Substitutions in a minibinder against a competence protein

The target was a competence protein from Cytobacillus horneckiae.

Target sequence: MDVTENYIINEKTKAIIPEHVENNYTFSKVVEDRNMFIVKKKPLDMIKSSFKAYGSGYEGAVKASQSILRKTKMLPIRISGAKDMYWFSLMAASNRDCIWLALEHTERPIDLSREETVFLLTDGYRLNVHMSYQRAKNRMDTAIKFKAILQRTMSIESLSTSKLLKGYMIIKDSSGNYRIKK

Starting binder sequence: MSAEADVVVFEKNGEKYALFLLVYKDPKTGKYIAMYELAKIKNENEVEILGIMKLEEFEEWLKKQ

Structure prediction before any mutation:
């Protein structure tokens, strides 16, 4: 398997998987298009350096995600909206076993057993992860919603005849009907 | 509440609408995607559901209003 020192995440990158090596070092196994290779960087360090290459910062992206999703752990991030690069982690970013997935390249989790899930990625790539289906689905659902919120906002604000309104609360009653409060 | 993060209220040509986010499994591809449930706000107690649509359908509806 090829090994490189540096790599910038791009729109063909599907997954970043920690690769534990000797002396307690951790590298990254990168799935790009139909290829796999090793990068001599920790997954989070590669994420951070990729943000810099796109002219932004990881910490700011996390704060934006926190603000949008409110009270959500394991937050998805947007590396580049223009390149459709939305990413999510399967566990805390500080965990040395944390796997990162590209939302655009993630089709669905598949329930294998109580603590084993398969993520089906594009081009038929399958990634086995040690986590329950419910947790895996929750991580992906959060990322889908995050992207959708940003897209919805941009669509509404792109037209001069529409605008977002604040101060409304919508409550679904016991019959499934919606009620509006200001 | 997290449910409140999944809804937005907007105005188009003086009319008020609510847009809800849903996650659906696309039956054709098996991929999980976002769908948008659009509702027209008639008054404080009355909401009319207009449909559930993909982003592109919502964008086309938005331009036509």
């Amino acid at each position: 398997m090829d090994v490189t020192e540096n790599y910038i995440i791009n729109e063909k990158t599907k997954a970043i998987i920690p690769e534990h090596v000797e002396n307690n070092y951790t590298f990254s196994k990168v799935v790009e298009d139909r290829n796999m290779f090793i990068v001599k960087k920790k997954p989070l360090d590669m994420i951070k350096s990729s943000f810099k290459a796109y002219g932004s910062g990881y910490e700011g992206a996390v704060k934006a995600s926190q603000s949008i999703l409110r009270k959500t752990k394991m937050l998805p991030i947007r590396i580049s909206g223009a390149k459709d690069m939305y990413w999510f982690s399967l566990m805390a970013a500080s965990n040395r076993d944390c796997i990162w997935l590209a939302l655009e390249h993630t089709e669905r989790p598949i329930d294998l057993s109580r603590e084993e899930t398969v993520f089906l990625l594009t081009d038929g790539y399958r990634l086995n992860v040690h986590m329950s289906y419910q947790r895996a689905k929750n991580r992906m659902d959060t990322a889908i919603k995050f992207k959708a919120i940003l897209q919805r906002t941009m669509s509404i604000e792109s037209l001069s005849t529409s605008k977002l309104l604040k101060g409304y609360m919508i409550i679904k009653d016991s019959s499934g009907n919606y009620r509006i409060k200001k | 509440m997290s449910a409140e993060a999944d809804v937005v209220v907007f105005e188009k040509n003086g009319e008020k609408y609510a847009l809800f986010l849903l996650v659906y499994k696309d039956p054709k591809t098996g991929k999980y995607i976002a769908m948008y449930e659009l509702a027209k706000i008639k008054n404080e107690n009355e909401v009319e559901i207009l449909g559930i649509m993909k982003l592109e359908e919502f964008e086309e509806w938005l331009k036509k209003q």

All structures and binding outcomes below were estimated by computation, and none was measured.

The first variant was Val8Asp, in the binder's first strand, where valine lay against target Arg152 and Leu164. Predicted binding decreased. Asp8 formed a salt bridge with Arg152 and a hydrogen bond to target Thr153, but binder Asp6 lost its salt bridge to target Lys145, and binder Asn13 its backbone bond to target Thr161. The new polar contacts probably did not repay the cost of placing a charge among nonpolar neighbors.

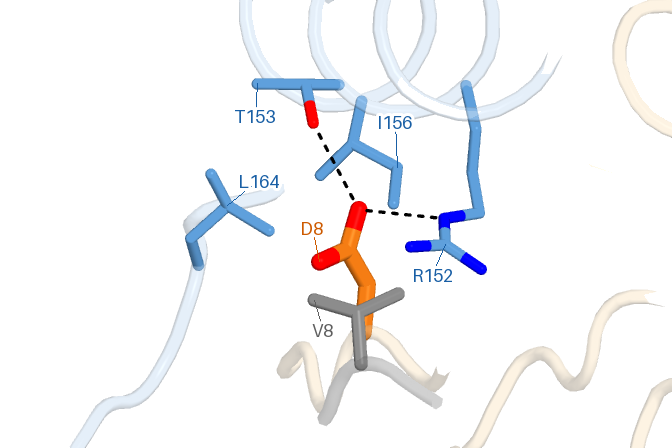
Val8Asp, with the old side chain gray, the new one orange, and target Arg152, Thr153, Ile156 and Leu164 blue. Only one of the repeated predictions is pictured each time, with dashes for its possible hydrogen bonds; the text goes by what most predictions agree on, which may be fewer bonds.

Phe10Tyr added a hydroxyl to a first-strand ring that rested on target Ile156 and Leu164. The variant was expected to bind more weakly than the parent sequence. It could not be placed reliably on the target, perhaps because the hydroxyl was poorly suited to that hydrophobic patch.

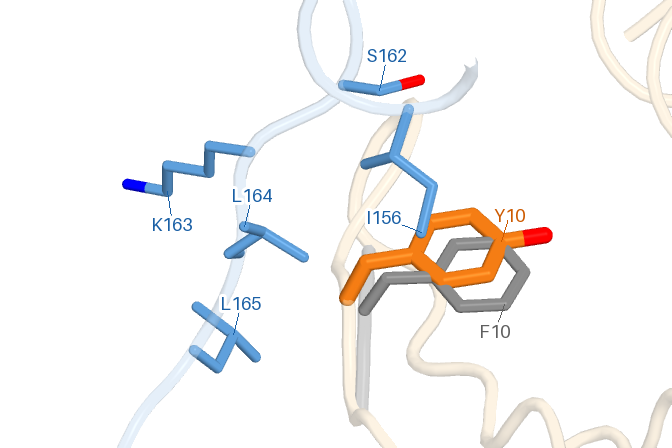
Phe10Tyr beside target Ile156, Lys163 and Leu164.

Leu21Glu + Glu44Met changed a second-strand leucine touching target Ala148 and a loop glutamate whose backbone paired with target Ile180. Together they yielded a much looser predicted binder, with no dependable pose. Burying a carboxylate against the target helix was a plausible cause, although the two substitutions were not separated.

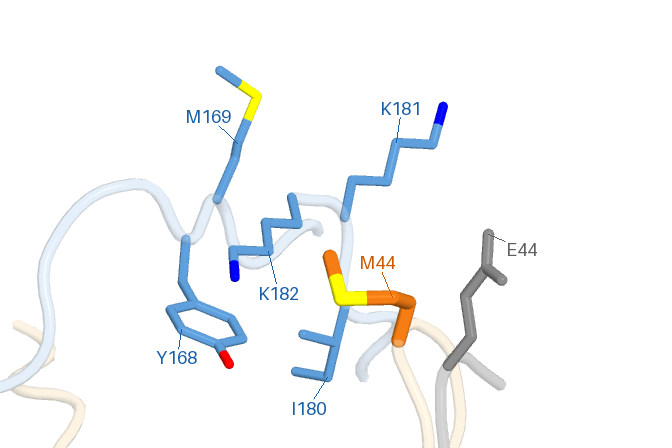
Glu44Met laid onto the parent pose, near target Met169, Ile180 and Lys181.

Ile41Arg replaced a third-strand side chain that leaned on target Ile180. It was strongly unfavorable for modelled binding, and the binder's position became uncertain. A long, charged arginine was probably a poor substitute in a contact between two isoleucines.

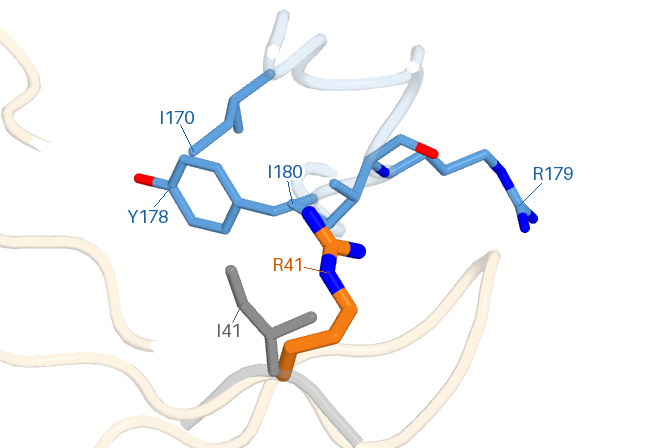
Ile41Arg laid onto the parent pose, with target Ile170, Tyr178, Arg179 and Ile180.

Ala34Val enlarged a third-strand residue that only grazed target Ile144 and Ala148. In the prediction, it appeared to compromise binding. Val34 still made only marginal contact. Binder Lys25 and Tyr32 gained hydrogen bonds, but binder Val23 lost its packing on target Ile144 and Lys145, suggesting that the added bulk shifted the sheet against the target helix.

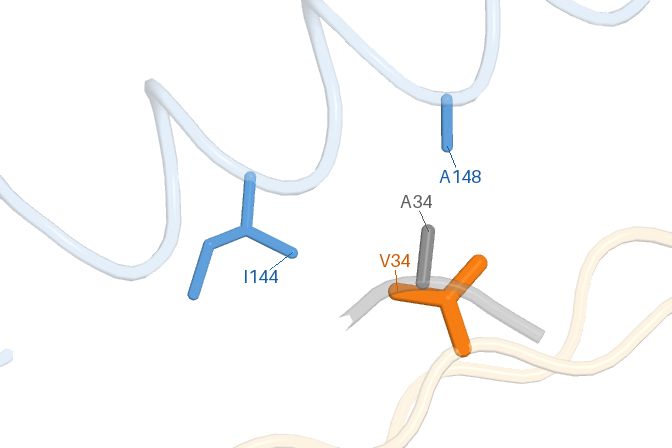
Ala34Val facing target Ile144 and Ala148.

Leu62Pro fell in the binder's helix, where leucine touched target Ile156 and Leu159. It was computed to be affinity-reducing. Pro62 held no consistent contact, and binder Lys12 and Asn13 lost interactions with target Thr161. Proline lacks a backbone amide hydrogen, so it may have distorted the helix as well as removing a hydrophobic contact.

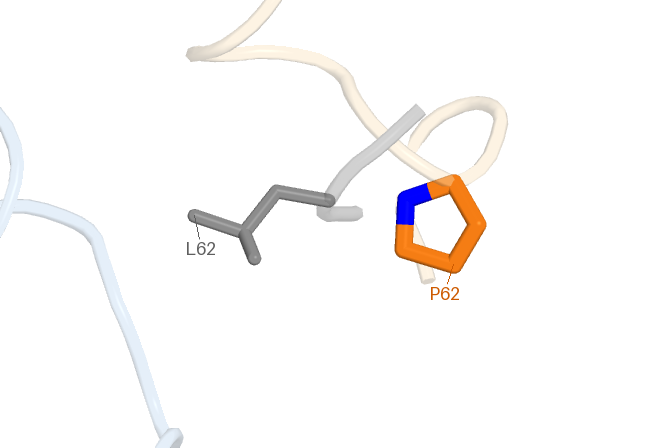
Leu62Pro, with the parent binder laid onto the new pose and no target residue near enough to draw.

Ala5Met + Lys63Leu altered two peripheral residues: the loop alanine brushed target Ile68, Leu69, Ile149 and Arg152, and the helix lysine just reached target Leu159. Predicted binding went down. Met5 packed against target Lys172 and Leu63 against Leu159, while binder Lys31 gained a salt bridge and Asp6 lost one. These mixed changes did not explain the decline.

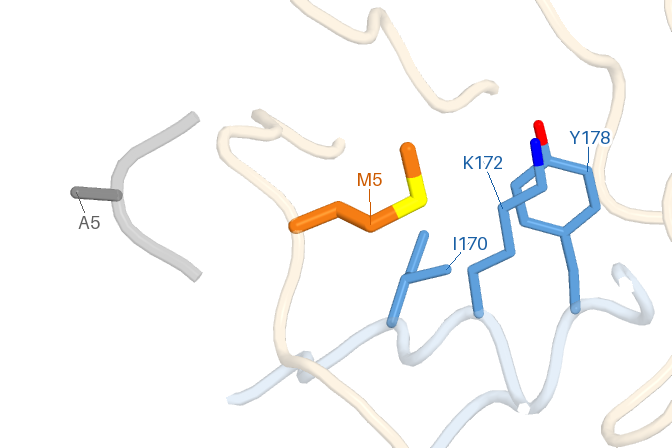
Ala5Met near target Ile170, Lys172 and Tyr178, with the parent binder laid onto the new pose.

Leu21Gln put a neutral amide in place of the leucine on target Ala148. The variant was expected to bind far more weakly than the parent sequence, and no trustworthy complex emerged. As a single substitution, it suggested that position 21 needed a hydrophobic side chain, and that polarity was costly even without charge.

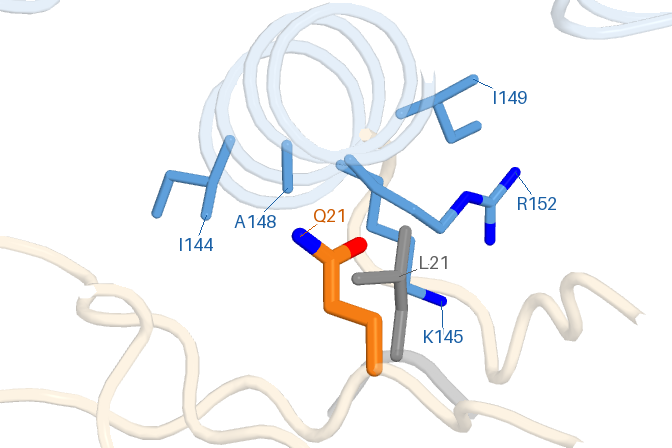
Leu21Gln laid onto the parent pose, beside target Lys145, Ala148 and Ile149.

Leu55Asn changed a binder helix residue that sat against target Gln151. It yielded a much tighter predicted binder and became the parent sequence. Asn55 hydrogen-bonded to target Arg152, while binder Val8 moved from Arg152 and Leu164 to target Ile149 and Thr153. An amide oxygen is a good acceptor for arginine, so the gain probably reflected this bond and the repacking around it.

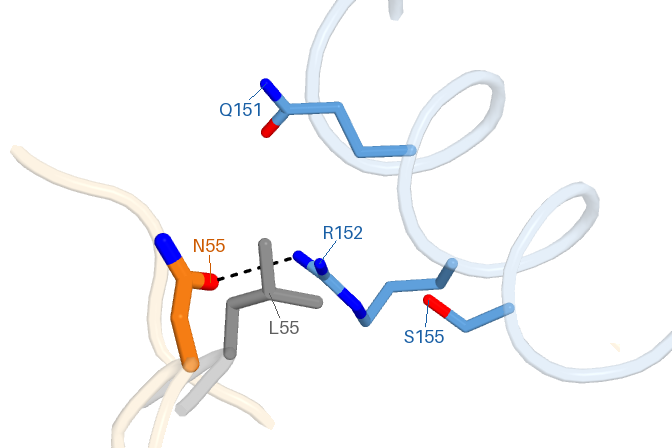
Leu55Asn with target Gln151, Arg152 and Ser155.

Glu37Asp + Glu44Phe shortened a third-strand side chain hydrogen-bonded to target Tyr178 and replaced a loop residue that now only skimmed target Arg179 and Ile180. The pair was highly unfavorable for predicted binding and left the pose unresolved. Aspartate may have fallen short of Tyr178, but the phenylalanine could equally have been responsible.

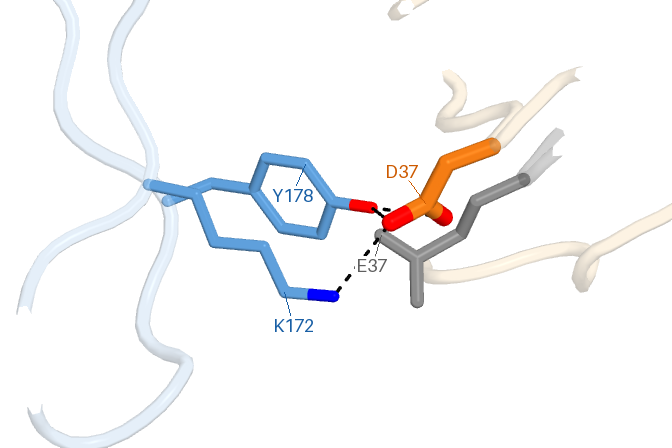
Glu37Asp near target Lys172 and Tyr178.

Leu21Arg replaced a leucine that by now contacted target Lys145, Ala148 and Ile149. In the model, it appeared to compromise binding severely, and no reliable arrangement was found. A bulky positive group next to Lys145 probably fitted this largely nonpolar site no better than glutamine had.

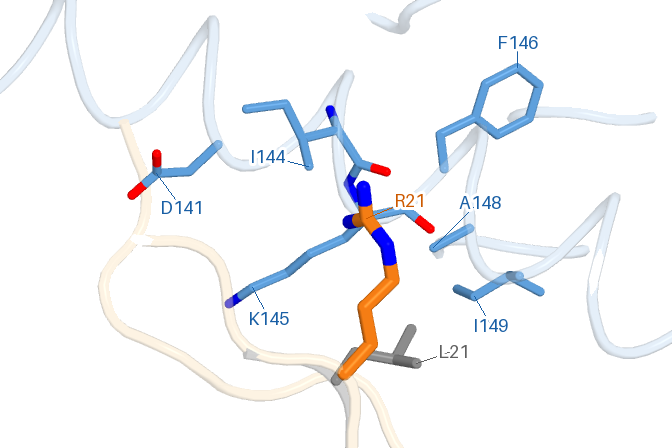
Leu21Arg laid onto the parent pose, with target Lys145, Ala148 and Ile149.

Val23Ile added a carbon to a second-strand residue lying on target Asp141, Ile144 and Lys145. It was computed to be affinity-neutral and was not kept. Ile23 touched Asp141 and Ile144 but no longer Lys145, so the site seemed to accept extra bulk without rewarding it.

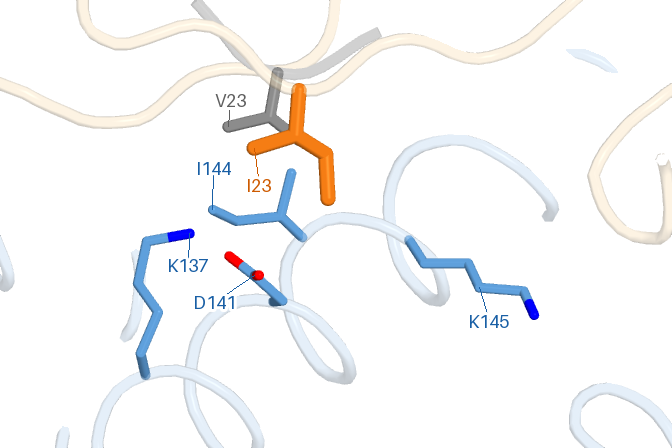
Val23Ile beside target Asp141, Ile144 and Lys145.

Val8Ile + Val23Thr changed two strand valines, the first against target Ile149 and Thr153, the second against target Asp141, Ile144 and Lys145. Predicted binding increased, and both joined Asn55 in the parent sequence. Ile8 rested on Thr153, Thr23 kept its neighbors and added a hydrogen bond to Asp141, and binder Asn55 gained packing against target Arg152. Either the larger residue at 8 or the hydroxyl at 23 could have helped.

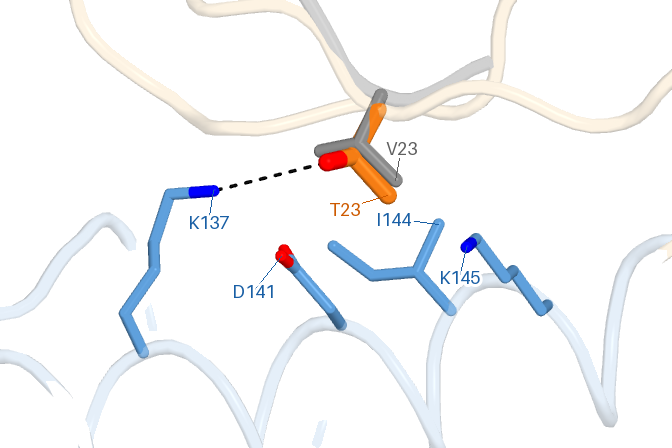
Val23Thr with target Lys137, Asp141, Ile144 and Lys145.

Ile8Pro + Glu11Tyr both lay in the first strand, where Ile8 touched target Thr153 and Glu11 made a backbone hydrogen bond and a salt bridge with target Lys163. Far weaker binding than the parent sequence was predicted, without a credible pose. Proline probably disrupted the strand's pairing with the target, though a contribution from tyrosine could not be excluded.

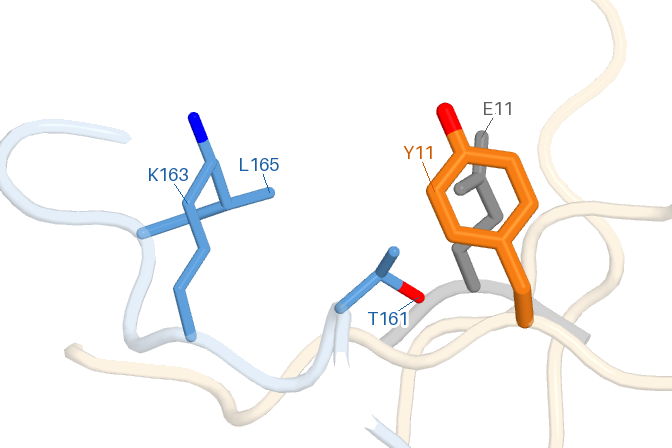
Glu11Tyr near target Thr161, Lys163 and Leu165.

Glu11Ala + Phe20Gly trimmed the same glutamate and removed a second-strand ring that covered target Ile170 and Tyr178. This yielded a much looser modelled binder whose placement was uncertain. Glycine was the likelier cause, since it gives up aromatic packing and tends to destabilize strands, but neither substitution was tested alone.

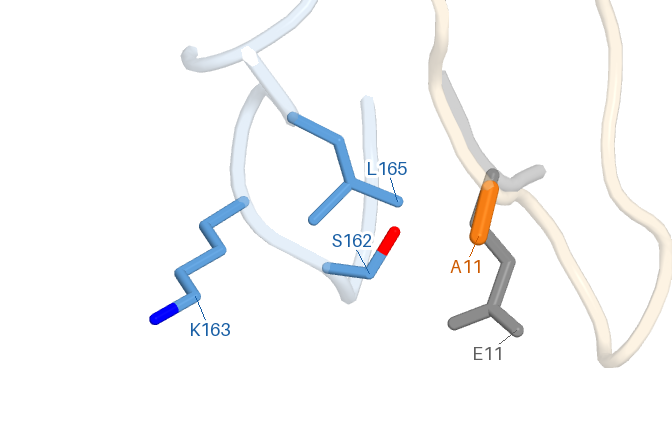
Glu11Ala beside target Ser162, Lys163 and Leu165.

Ala5Val + Leu21Lys changed a loop alanine with no lasting target contact and the leucine against target Lys145 and Ile149. The combination was very unfavorable for computed binding and gave no settled complex. The earlier single substitutions at position 21 pointed to lysine as the probable cause.

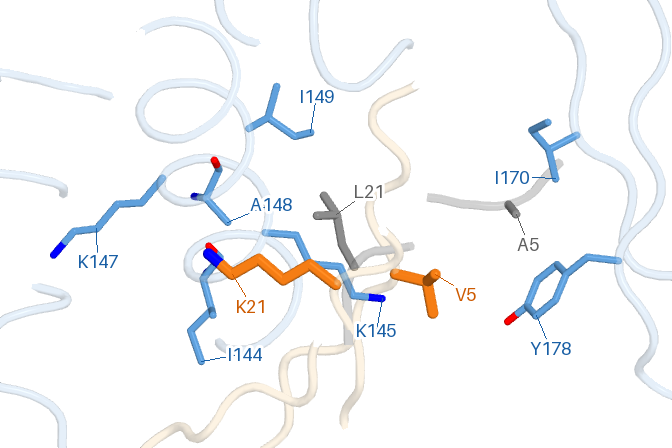
Ala5Val + Leu21Lys laid onto the parent pose, with target Lys145, Ile149, Ile170 and Tyr178.

Glu11Leu removed the charge from the residue that bridged to target Lys163 and touched target Leu165. It appeared neutral in the prediction and was not carried forward. Leu11 kept the backbone bond to Lys163 and the contact with Leu165, while binder Lys12 lost its hold on target Thr161 and Ser162. Backbone pairing therefore seemed more important here than the salt bridge.

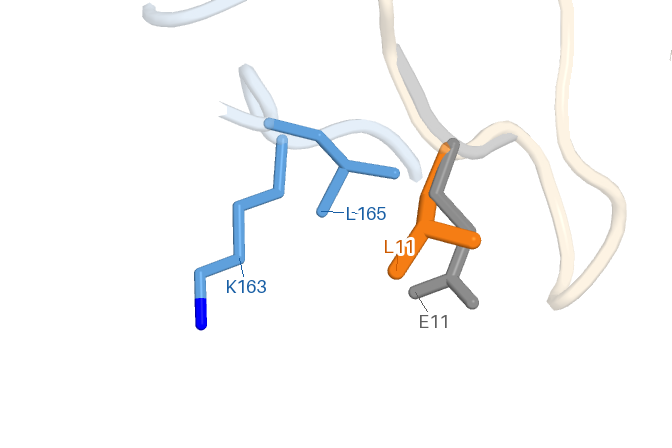
Glu11Leu with target Lys163 and Leu165.

Thr23Val restored the original residue where threonine hydrogen-bonded to target Asp141. It was predicted to be affinity-neutral, so the parent sequence kept Thr23. Val23 lost the bond but still touched target Asp141, Ile144 and Lys145, and binder Leu21 regained target Ala148. The hydroxyl thus seemed dispensable, which pointed to Val8Ile as the main source of the earlier paired gain.

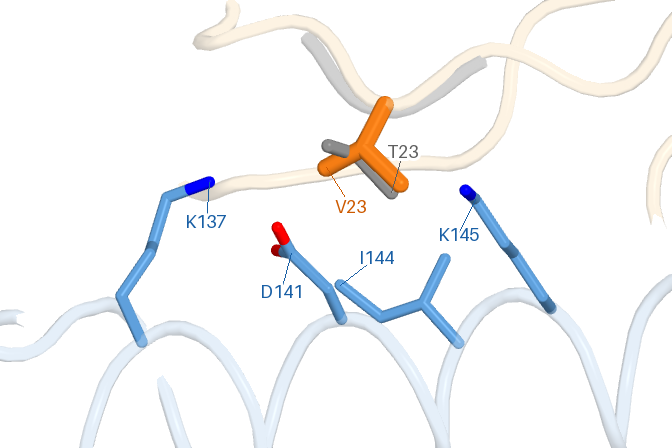
Thr23Val facing target Asp141, Ile144 and Lys145.

The best design overall carried Val8Ile + Val23Thr + Leu55Asn. It had a confidently modelled interface and was predicted to bind far better than the starting binder.

Final binder sequence: MSAEADVIVFEKNGEKYALFLLTYKDPKTGKYIAMYELAKIKNENEVEILGIMKNEEFEEWLKKQ

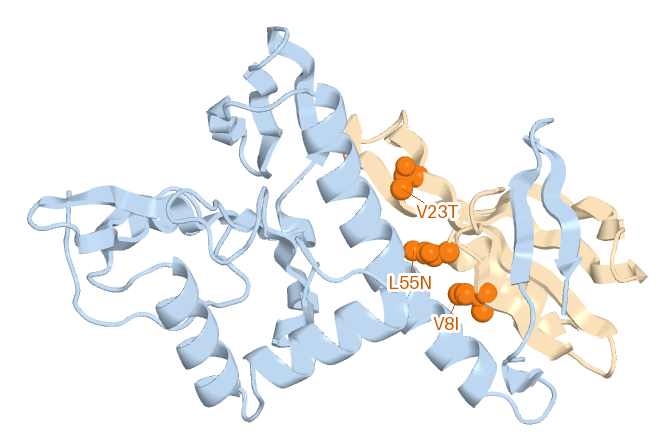
The final complex, with the target pale blue, the binder pale orange and the side chains that differ from the start as orange spheres.

Against this target, the predictions favored an intact first strand, with the backbones of binder Val9, Glu11 and the following Asn13 bonded to target Leu165, Lys163 and Thr161. Around it they favored hydrophobic binder side chains on target patches: Phe10 on Ile156 and Leu164, Leu21 on Lys145 and Ile149, Ile41 on Ile180, Leu62 on Ile156 and Leu159, and probably Phe20 on Ile170 and Tyr178. Position 8 did best with isoleucine, while the clearest gain came from a small polar residue, Asn55, hydrogen-bonded to target Arg152. Position 23 accepted valine, isoleucine or threonine, and position 11 glutamate or leucine. The predictions disfavored polar or charged residues at 21, aspartate at 8, tyrosine at 10, arginine at 41, added bulk at 34, and proline in the helix or, probably, the pairing strand.